# Mutating a minibinder against an Oscillospiraceae phosphoesterase

The target is a phosphoesterase from Oscillospiraceae.

Target sequence: MRLIAVSDTHRNFDPLYRLVLAEQRKTDLFIHLGDGEQEADDLRSVFPHLPLLTVRGNCDLFSDAPDHRIFEEDGVRLLACHGHTFSVRSGLDGLRAFARANGVKVALFGHTHRRCCLNEGTLTLMNPGSLCEPRDGIRNSYGVIELVNGQVFCHLEQLADP

Starting binder: SEELVIREFLQAINEDINHILDKFEDELDRIKRKGVSAEPKKWGKNLKKIILFTSLVLNGEGLDIDLGRVERIKKRAEELLKEVEAQ

Predicted complex (target, then binder):
């Protein structure tokens, strides 16, 4: 089972659209981790059957999306959030504690515009970075989560420039 | 709840504030394009949020942002709110 995580698209739809074109045939779920509600809505308009999960970012002021979601795929419990409610700019301890308290095996977050992929025993923490506005110098980054018989394999990728 | 959300916005760095102002301008444009009568309760709620946020930014200190842009956004939102409340 293949999941794609993106975050922080900040009014730039084109790289998100190109990513979905490249990935939709081999991806079971797309996850937008916030600060991109309009781009997520545009995706739903262009791809009306796309499996797409969204959460509210700190800049998504008019969104009715929840601040986080806990869900299960392939027997794996995942957390999706933007991360601002866990103060992830100040460190990951709050997010880590919440994820562990809820039996989460994969915690996905954004907000920092910096890639992160940490394997900490029973918990994997991933930030796909910003698809559009990286603060770590890595453009067009997104996260790949592969679930195989309840096991978690995560890595980061970059979408090629047009 | 609104106060908590607003405090989080005021703690945002300048880059986050500019993204928020962009979204305010988009929402004001959407309200004008669709018309104030299309969703008056939703528009009223959103316009009040814009006005409160922009008022707090204008009264803040140490923010490196275009206050003229913030004032224009606030004025646009106040004018639209008057139209919405006249419904």
């Amino acid at each position: 089972m293949r999941l794609i995580a993106v975050s922080d698209t900040h009014r730039n739809f084109d790289p998100l659209y190109r990513l979905v074109l490249a990935e939709q045939r081999k991806t079971d779920l797309f996850i937008h981790l916030g600060d991109g509600e309009q781009e997520a809505d545009d995706l739903r308009s262009v791809f009306p059957h796309l499996p797409l999960l969204t959460v509210r970012g700190n800049c998504d002021l008019f969104s009715d999306a929840p601040d986080h979601r806990i869900f299960e795929e392939d027997g794996v419990r995942l957390l999706a959030c933007h991360g601002h409610t866990f103060s992830v700019r100040s460190g990951l301890d709050g997010l880590r504690a919440f994820a562990r308290a809820n039996g989460v095996k994969v915690a996905l977050f954004g907000h920092t515009h910096r890639r992160c992929c940490l394997n900490e025993g029973t918990l994997t923490l991933m930030n796909p970075g910003s698809l559009c506005e990286p603060r770590d110098g890595i453009r067009n980054s997104y996260g790949v989560i592969e679930l195989v018989n309840g096991q978690v394999f995560c890595h980061l990728e970059q979408l090629a420039d047009p | 709840s609104e106060e908590l959300v607003i405090r989080e916005f005021l703690q945002a760095i300048n880059e986050d504030i500019n993204h928020i102002l962009d979204k305010f301008e988009d929402e004001l444009d959407r309200i004008k394009r669709k018309g104030v009568s299309a969703e008056p309760k939703k528009w009223g709620k959103n316009l009040k949020k814009i006005i409160l946020f922009t008022s707090l930014v204008l009264n803040g200190e140490g923010l490196d942002i275009d206050l003229g842009r913030v004032e224009r956004i606030k004025k646009r939102a106040e004018e639209l709110l008057k139209e919405v409340e006249a419904q």

Every structure and binding effect described here is a model prediction, and none is an experimental measurement.

## 1. D22N

The starting design is our first template, the design that each variant is built on and compared with. In its second helix, Asp22 rests against the target's Arg11 and forms a salt bridge with it. D22N swaps the acid for an amide of similar size.

With D22N in place, the target is predicted to be engaged about as well as by the template. Asn22 loses the salt bridge but still lies against Arg11, which suggests that the charge is dispensable here. We keep Asp22.

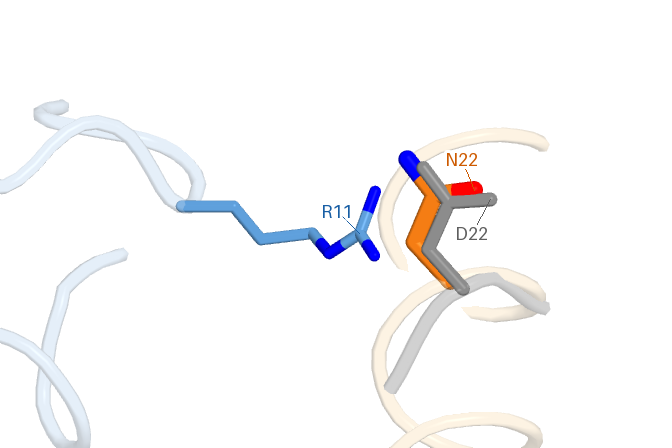
D22N beside the target's Arg11, with the old side chain in gray, the new one in orange and target residues in blue. In every panel, a dashed line is a polar contact in that particular model; the discussion ignores those that don't recur across predictions.

## 2. N46L

Asn46, in the binder's third helix, packs against the target's Phe62. N46L replaces its polar amide with a branched hydrocarbon.

When you put N46L into the binder, predicted affinity falls. The variant has no reliable modelled pose, so its contacts are unknown. Leucine might seem a natural partner for an aromatic ring, but this spot may need asparagine's flatter shape or its polarity. Asn46 stays.

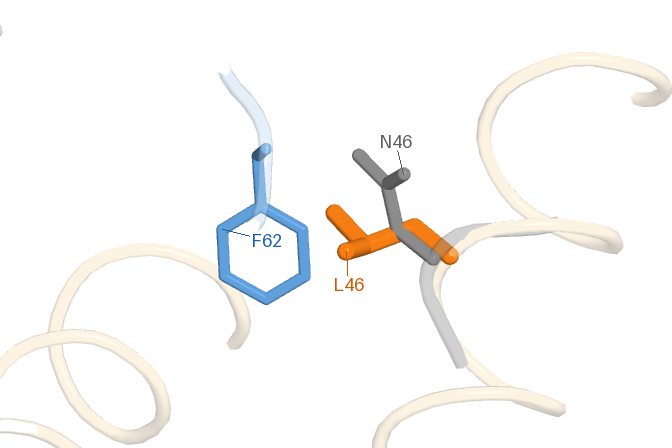
N46L shown as an overlay next to the target's Phe62.

## 3. F24L

Phe24, in the binder's second helix, sits against a hydrophobic pair on the target, Leu61 and Phe62. F24L keeps the position nonpolar but makes it smaller.

This variant shows essentially no change in predicted affinity. Leu24 still touches Phe62, though it no longer reaches Leu61. A medium-sized hydrophobic side chain apparently covers enough of the patch. With nothing gained, the template keeps Phe24.

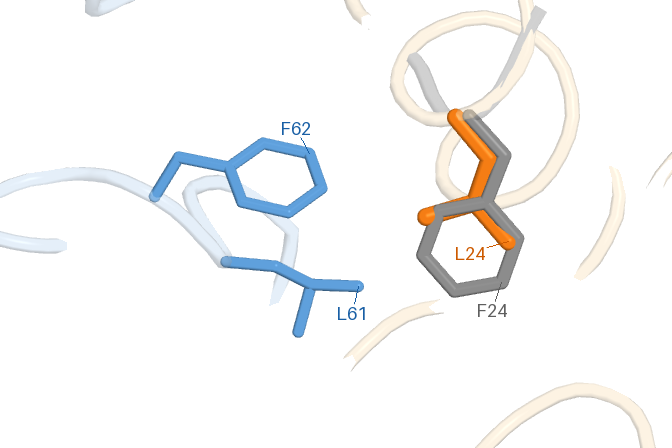
F24L with the target's Leu61 and Phe62.

## 4. D22Q

We return to the binder's Asp22 and its salt bridge to the target's Arg11. D22Q removes the charge and lengthens the side chain by one carbon.

The mutation leaves the modelled complex about as stable as before. Gln22 lies against Arg11 without a salt bridge. Elsewhere, the binder's Glu15 picks up packing and a salt bridge with the target's Arg89, while the binder's Lys49 comes close to the like-charged target Arg56. These shifts may offset one another, or simply matter little. The template is unchanged.

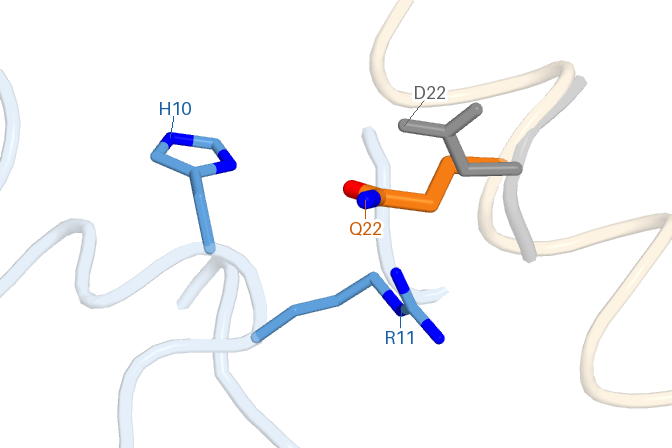
D22Q near the target's His10 and Arg11.

## 5. D22M

D22M replaces the same aspartate, the partner of the target's Arg11, with a flexible, nonpolar methionine.

Carrying D22M, the predicted complex appears about as stable as the template's. Met22 also leans on Arg11. The binder's Asp26 now packs against that arginine too, its Glu27 hydrogen-bonds to the target's Gln38, and its Arg30 pairs with the target's Asp42. In exchange, binder Glu15 loses its salt bridge to target Arg135, and binder His19 its packing on target His10.

Since an acid, two amides and a thioether all fare alike, position 22 seems to demand little in the way of chemistry. We leave it as aspartate.

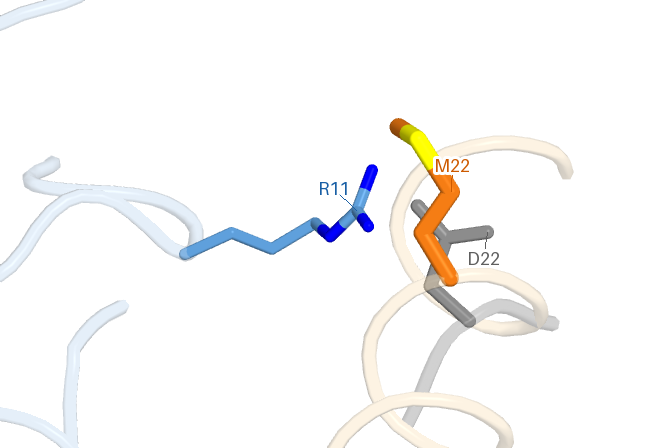
D22M alongside the target's Arg11.

## 6. D16E

Asp16, in the binder's second helix, forms salt bridges with two target arginines, Arg89 and Arg135. D16E keeps the negative charge and extends its reach by one carbon.

This mutation is predicted to destabilize the complex, and no dependable pose emerges. Charge alone is evidently not enough. A plausible reading is that the short aspartate holds its carboxylate at the right distance from the arginines, while glutamate overshoots. Asp16 is retained.

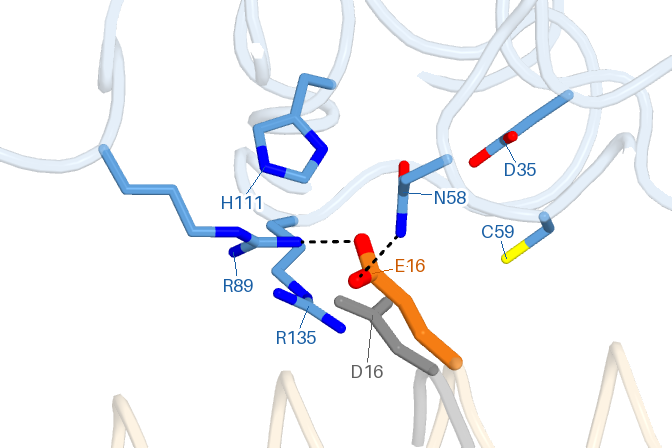
D16E among the target's Asp35, Asn58, Cys59, Arg89, His111 and Arg135.

## 7. F24K

The binder's Phe24 covers the target's Leu61 and Phe62. F24K trades its ring for a long chain with a positively charged tip.

With F24K in place, the target is predicted to be engaged far less well than by the template. The binder cannot be placed with confidence. Leucine was tolerated here, so the likely problem is the charge: burying an ammonium group against nonpolar side chains strips away its water and offers nothing in return. The mutation is dropped.

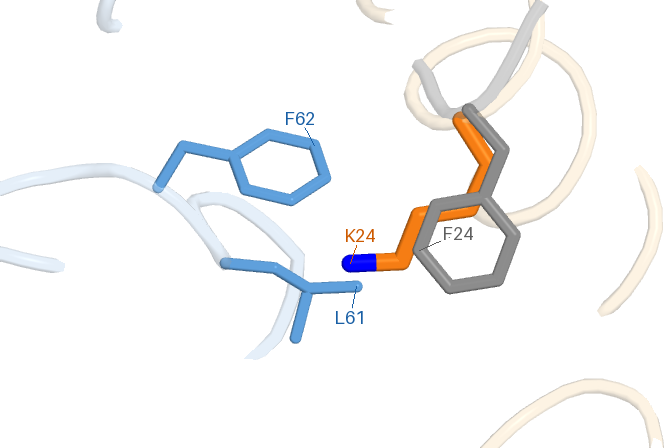
F24K shown as an overlay beside the target's Leu61 and Phe62.

## 8. D26K

Asp26 lies one helical turn beyond Asp22 in the binder and makes its own salt bridge to the target's Arg11. D26K reverses the charge and lengthens the side chain.

When you make this swap, computed affinity drops, and the pose becomes uncertain. Lysine cannot pair with Arg11 and may repel it. Its extra length could also be a poor fit, and this variant cannot separate the two effects. We keep Asp26.

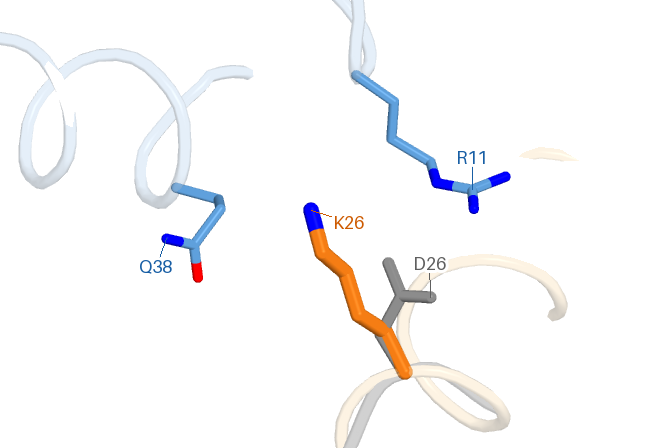
D26K shown as an overlay near the target's Arg11 and Gln38.

## 9. D16N

The binder's Asp16 bridges the target's Arg89 and Arg135. D16N preserves its size almost exactly while removing its charge.

Modelled against the target, the variant loses affinity and yields no trustworthy pose. Glutamate kept the charge and asparagine keeps the shape, yet neither matches aspartate. The inference is that this site needs both properties, so Asp16 remains.

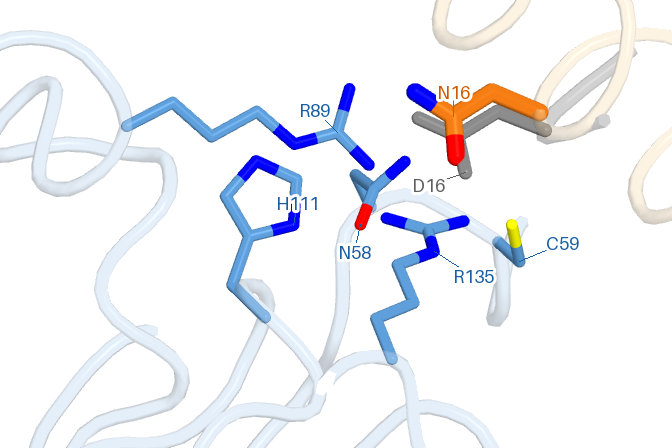
D16N with the target's Asn58, Cys59, Arg89, His111 and Arg135.

## 10. F24W

F24W enlarges the binder's Phe24, which rests on the target's Leu61 and Phe62, into a double-ringed tryptophan.

The predicted outcome is a less stable complex, with no well-defined binding pose. The indole may be too bulky for the space available. Taken with leucine and lysine, this suggests that position 24 suits a nonpolar side chain no larger than phenylalanine. The template stays as it is.

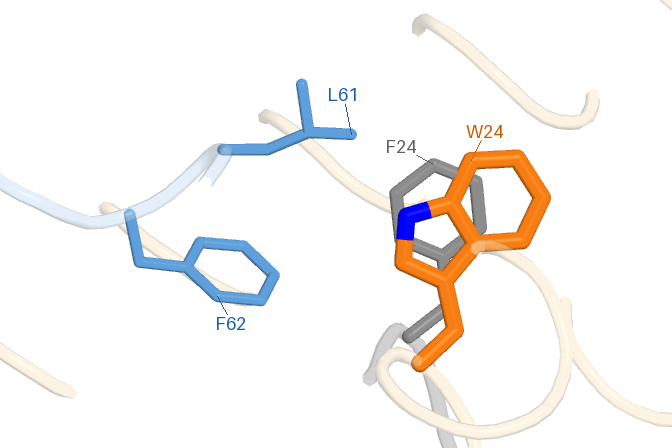
F24W next to the target's Leu61 and Phe62.

## 11. G60S

Gly60 lies in a loop of the binder and makes no steady contact with the target. G60S gives it a small hydroxyl-bearing side chain.

Carrying G60S, the modelled complex appears more stable than the template's. Ser60 has no lasting contact with the target either, so the interface does not explain the gain. Serine allows fewer backbone conformations than glycine and might steady the loop, but that is conjecture. This variant becomes the new template.

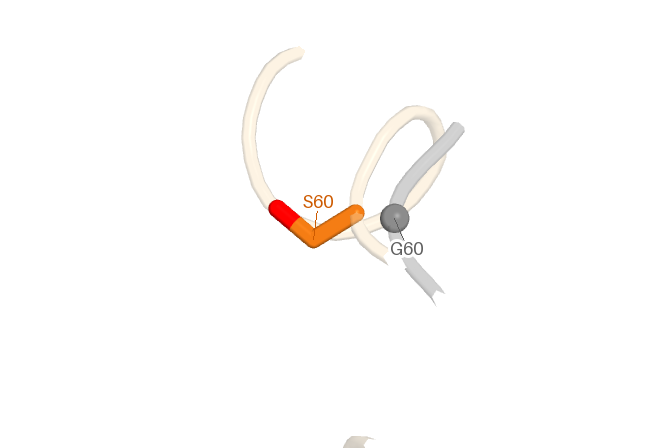
G60S in the binder, with no target residue close enough to draw.

## 12. K23E

In the template, Lys23 of the binder's second helix packs against the target's Cys59, hydrogen-bonds to that residue's backbone and forms a salt bridge with the target's Asp60. K23E reverses its charge.

With K23E in place, the model has the target engaged less well than by the template. Glu23 loses all of those interactions and puts a negative charge near the target's Asp60. Turning attraction into repulsion probably accounts for much of the loss. The binder's Asp16 gains a salt bridge to the target's Arg135 relative to this template, but that does not make up for it. Lys23 stays.

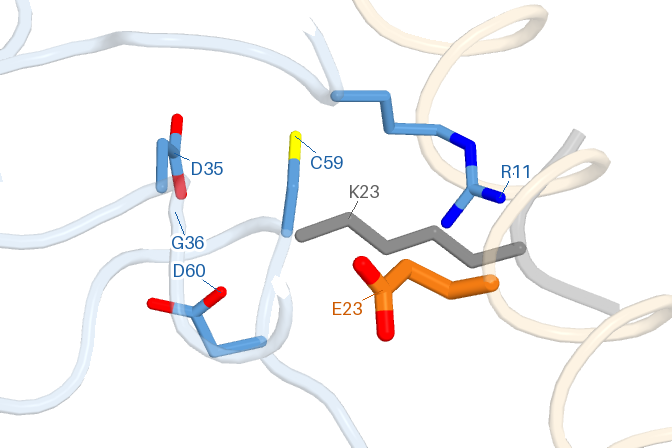
K23E among the target's Arg11, Asp35, Gly36, Cys59 and Asp60.

## 13. K41E

Lys41, in the binder's third helix, has no persistent contact with the target. K41E makes it acidic.

When you put K41E into the binder, predicted affinity holds about level. Glu41 also stays clear of the target, although other contacts shift. The binder's Glu8 pairs with the target's Arg56, and the binder's Arg7 pairs with the target's Asp67 while approaching the like-charged Arg56. Binder Asp16 moves away from target Asp35 and Cys59, and binder Ile20 no longer packs on target Leu61.

The rearrangement brings no net benefit, and K41E is not carried forward.

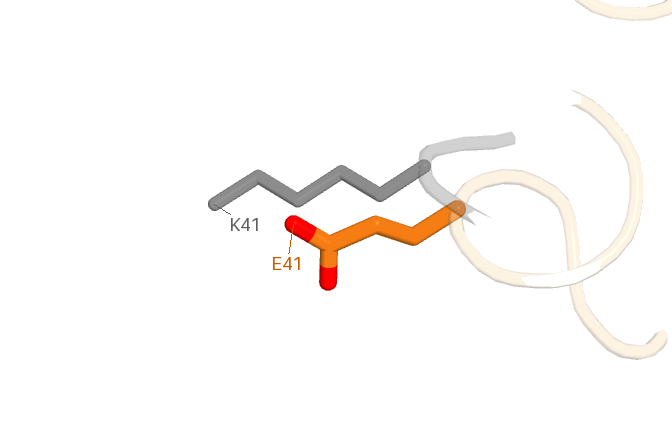
K41E in the binder, with no target residue near enough to show.

## 14. L10E

Leu10 belongs to the binder's first helix and makes no steady contact with the target. L10E replaces this hydrophobic residue with a charged one.

The variant shows a large gain in predicted affinity. Glu10 itself has no stable target contact, but its helix makes new ones. The binder's Leu4 packs against the target's Arg56, and the binder's Arg7 forms a salt bridge with the target's Asp67, despite sitting near Arg56. Binder Asp16 gives up its packing on target Cys59 and its closeness to the like-charged target Asp35.

The effect seems indirect, perhaps a change in how the first helix settles against the target. The same Arg7 and Asp16 shifts appeared with K41E and gave no gain, so the contacts explain this result only in part. L10E joins G60S in the template.

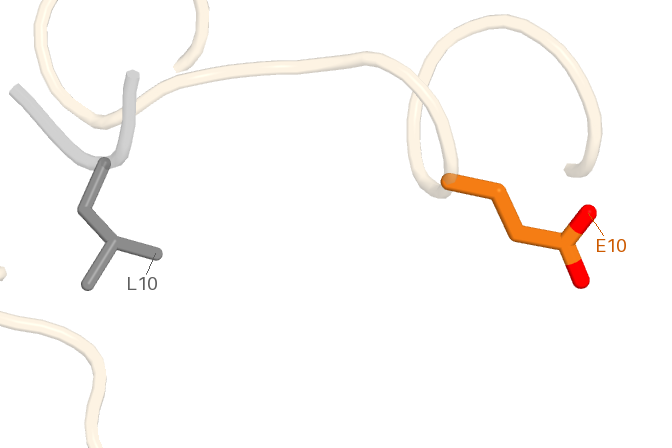
L10E shown as an overlay, with no target residue close enough to draw.

## 15. D26E

The binder's Asp26 still forms its salt bridge with the target's Arg11. D26E keeps the acid and adds one carbon.

This mutation is predicted to destabilize the complex severely. Yet Glu26 keeps the salt bridge and even packs against Arg11, so the contacts do not account for the loss. Both replacements tried here are longer than aspartate, which hints that length matters, whatever the charge. Asp26 is kept.

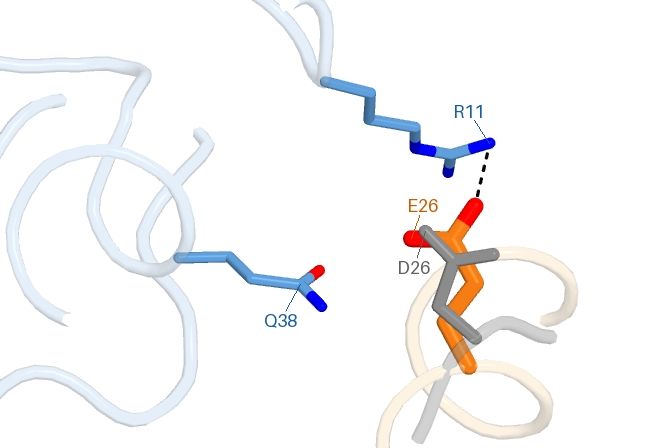
D26E near the target's Arg11 and Gln38.

## What this target wants from a binder

The best design carries L10E and G60S. It is predicted to bind far better than the starting design, and its interface is modelled with confidence.

Final binder: SEELVIREFEQAINEDINHILDKFEDELDRIKRKGVSAEPKKWGKNLKKIILFTSLVLNSEGLDIDLGRVERIKKRAEELLKEVEAQ

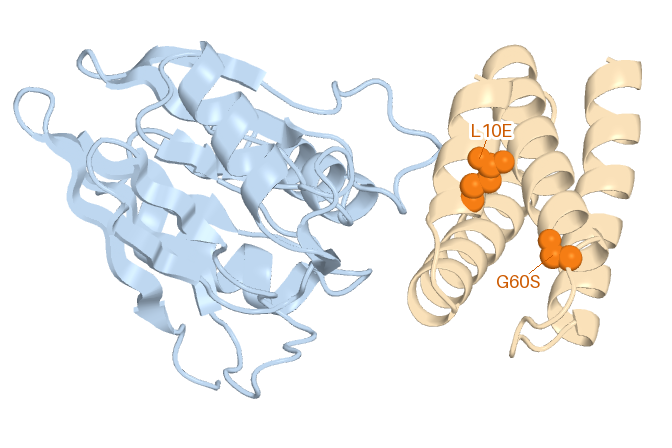
The final complex, with the target in pale blue, the binder in pale orange and the side chains that differ from the start as orange spheres.

The binder's second helix carries much of the interface, and there the predictions favor closely matched charges. They favor aspartate at position 16, which in the final design pairs with the target's Arg89 and hydrogen-bonds to its Asn58. They also favor aspartate at 26, facing the target's Arg11, and lysine at 23, facing its Cys59 and Asp60. Position 22 is permissive, accepting asparagine, glutamine or methionine.

The target's Leu61 and Phe62 form a hydrophobic patch, covered by the binder's Ile20, Phe24, Glu27, Asn46, Lys49, Ile50 and Phe53. Only two of these were varied: phenylalanine or leucine suits position 24, and asparagine is preferred to leucine at 46. The first helix extends the interface through Leu4, Arg7 and Glu8, which between them meet the target's Arg56 and Asp67, though none was mutated directly.

The predictions argue against lengthening the aspartates at 16 and 26, neutralizing 16, reversing the charge at 23 or 26, and putting lysine or tryptophan at 24. They favor glutamate at 10 and serine at 60. Neither makes steady contact with the target, so positions outside the interface deserve attention too.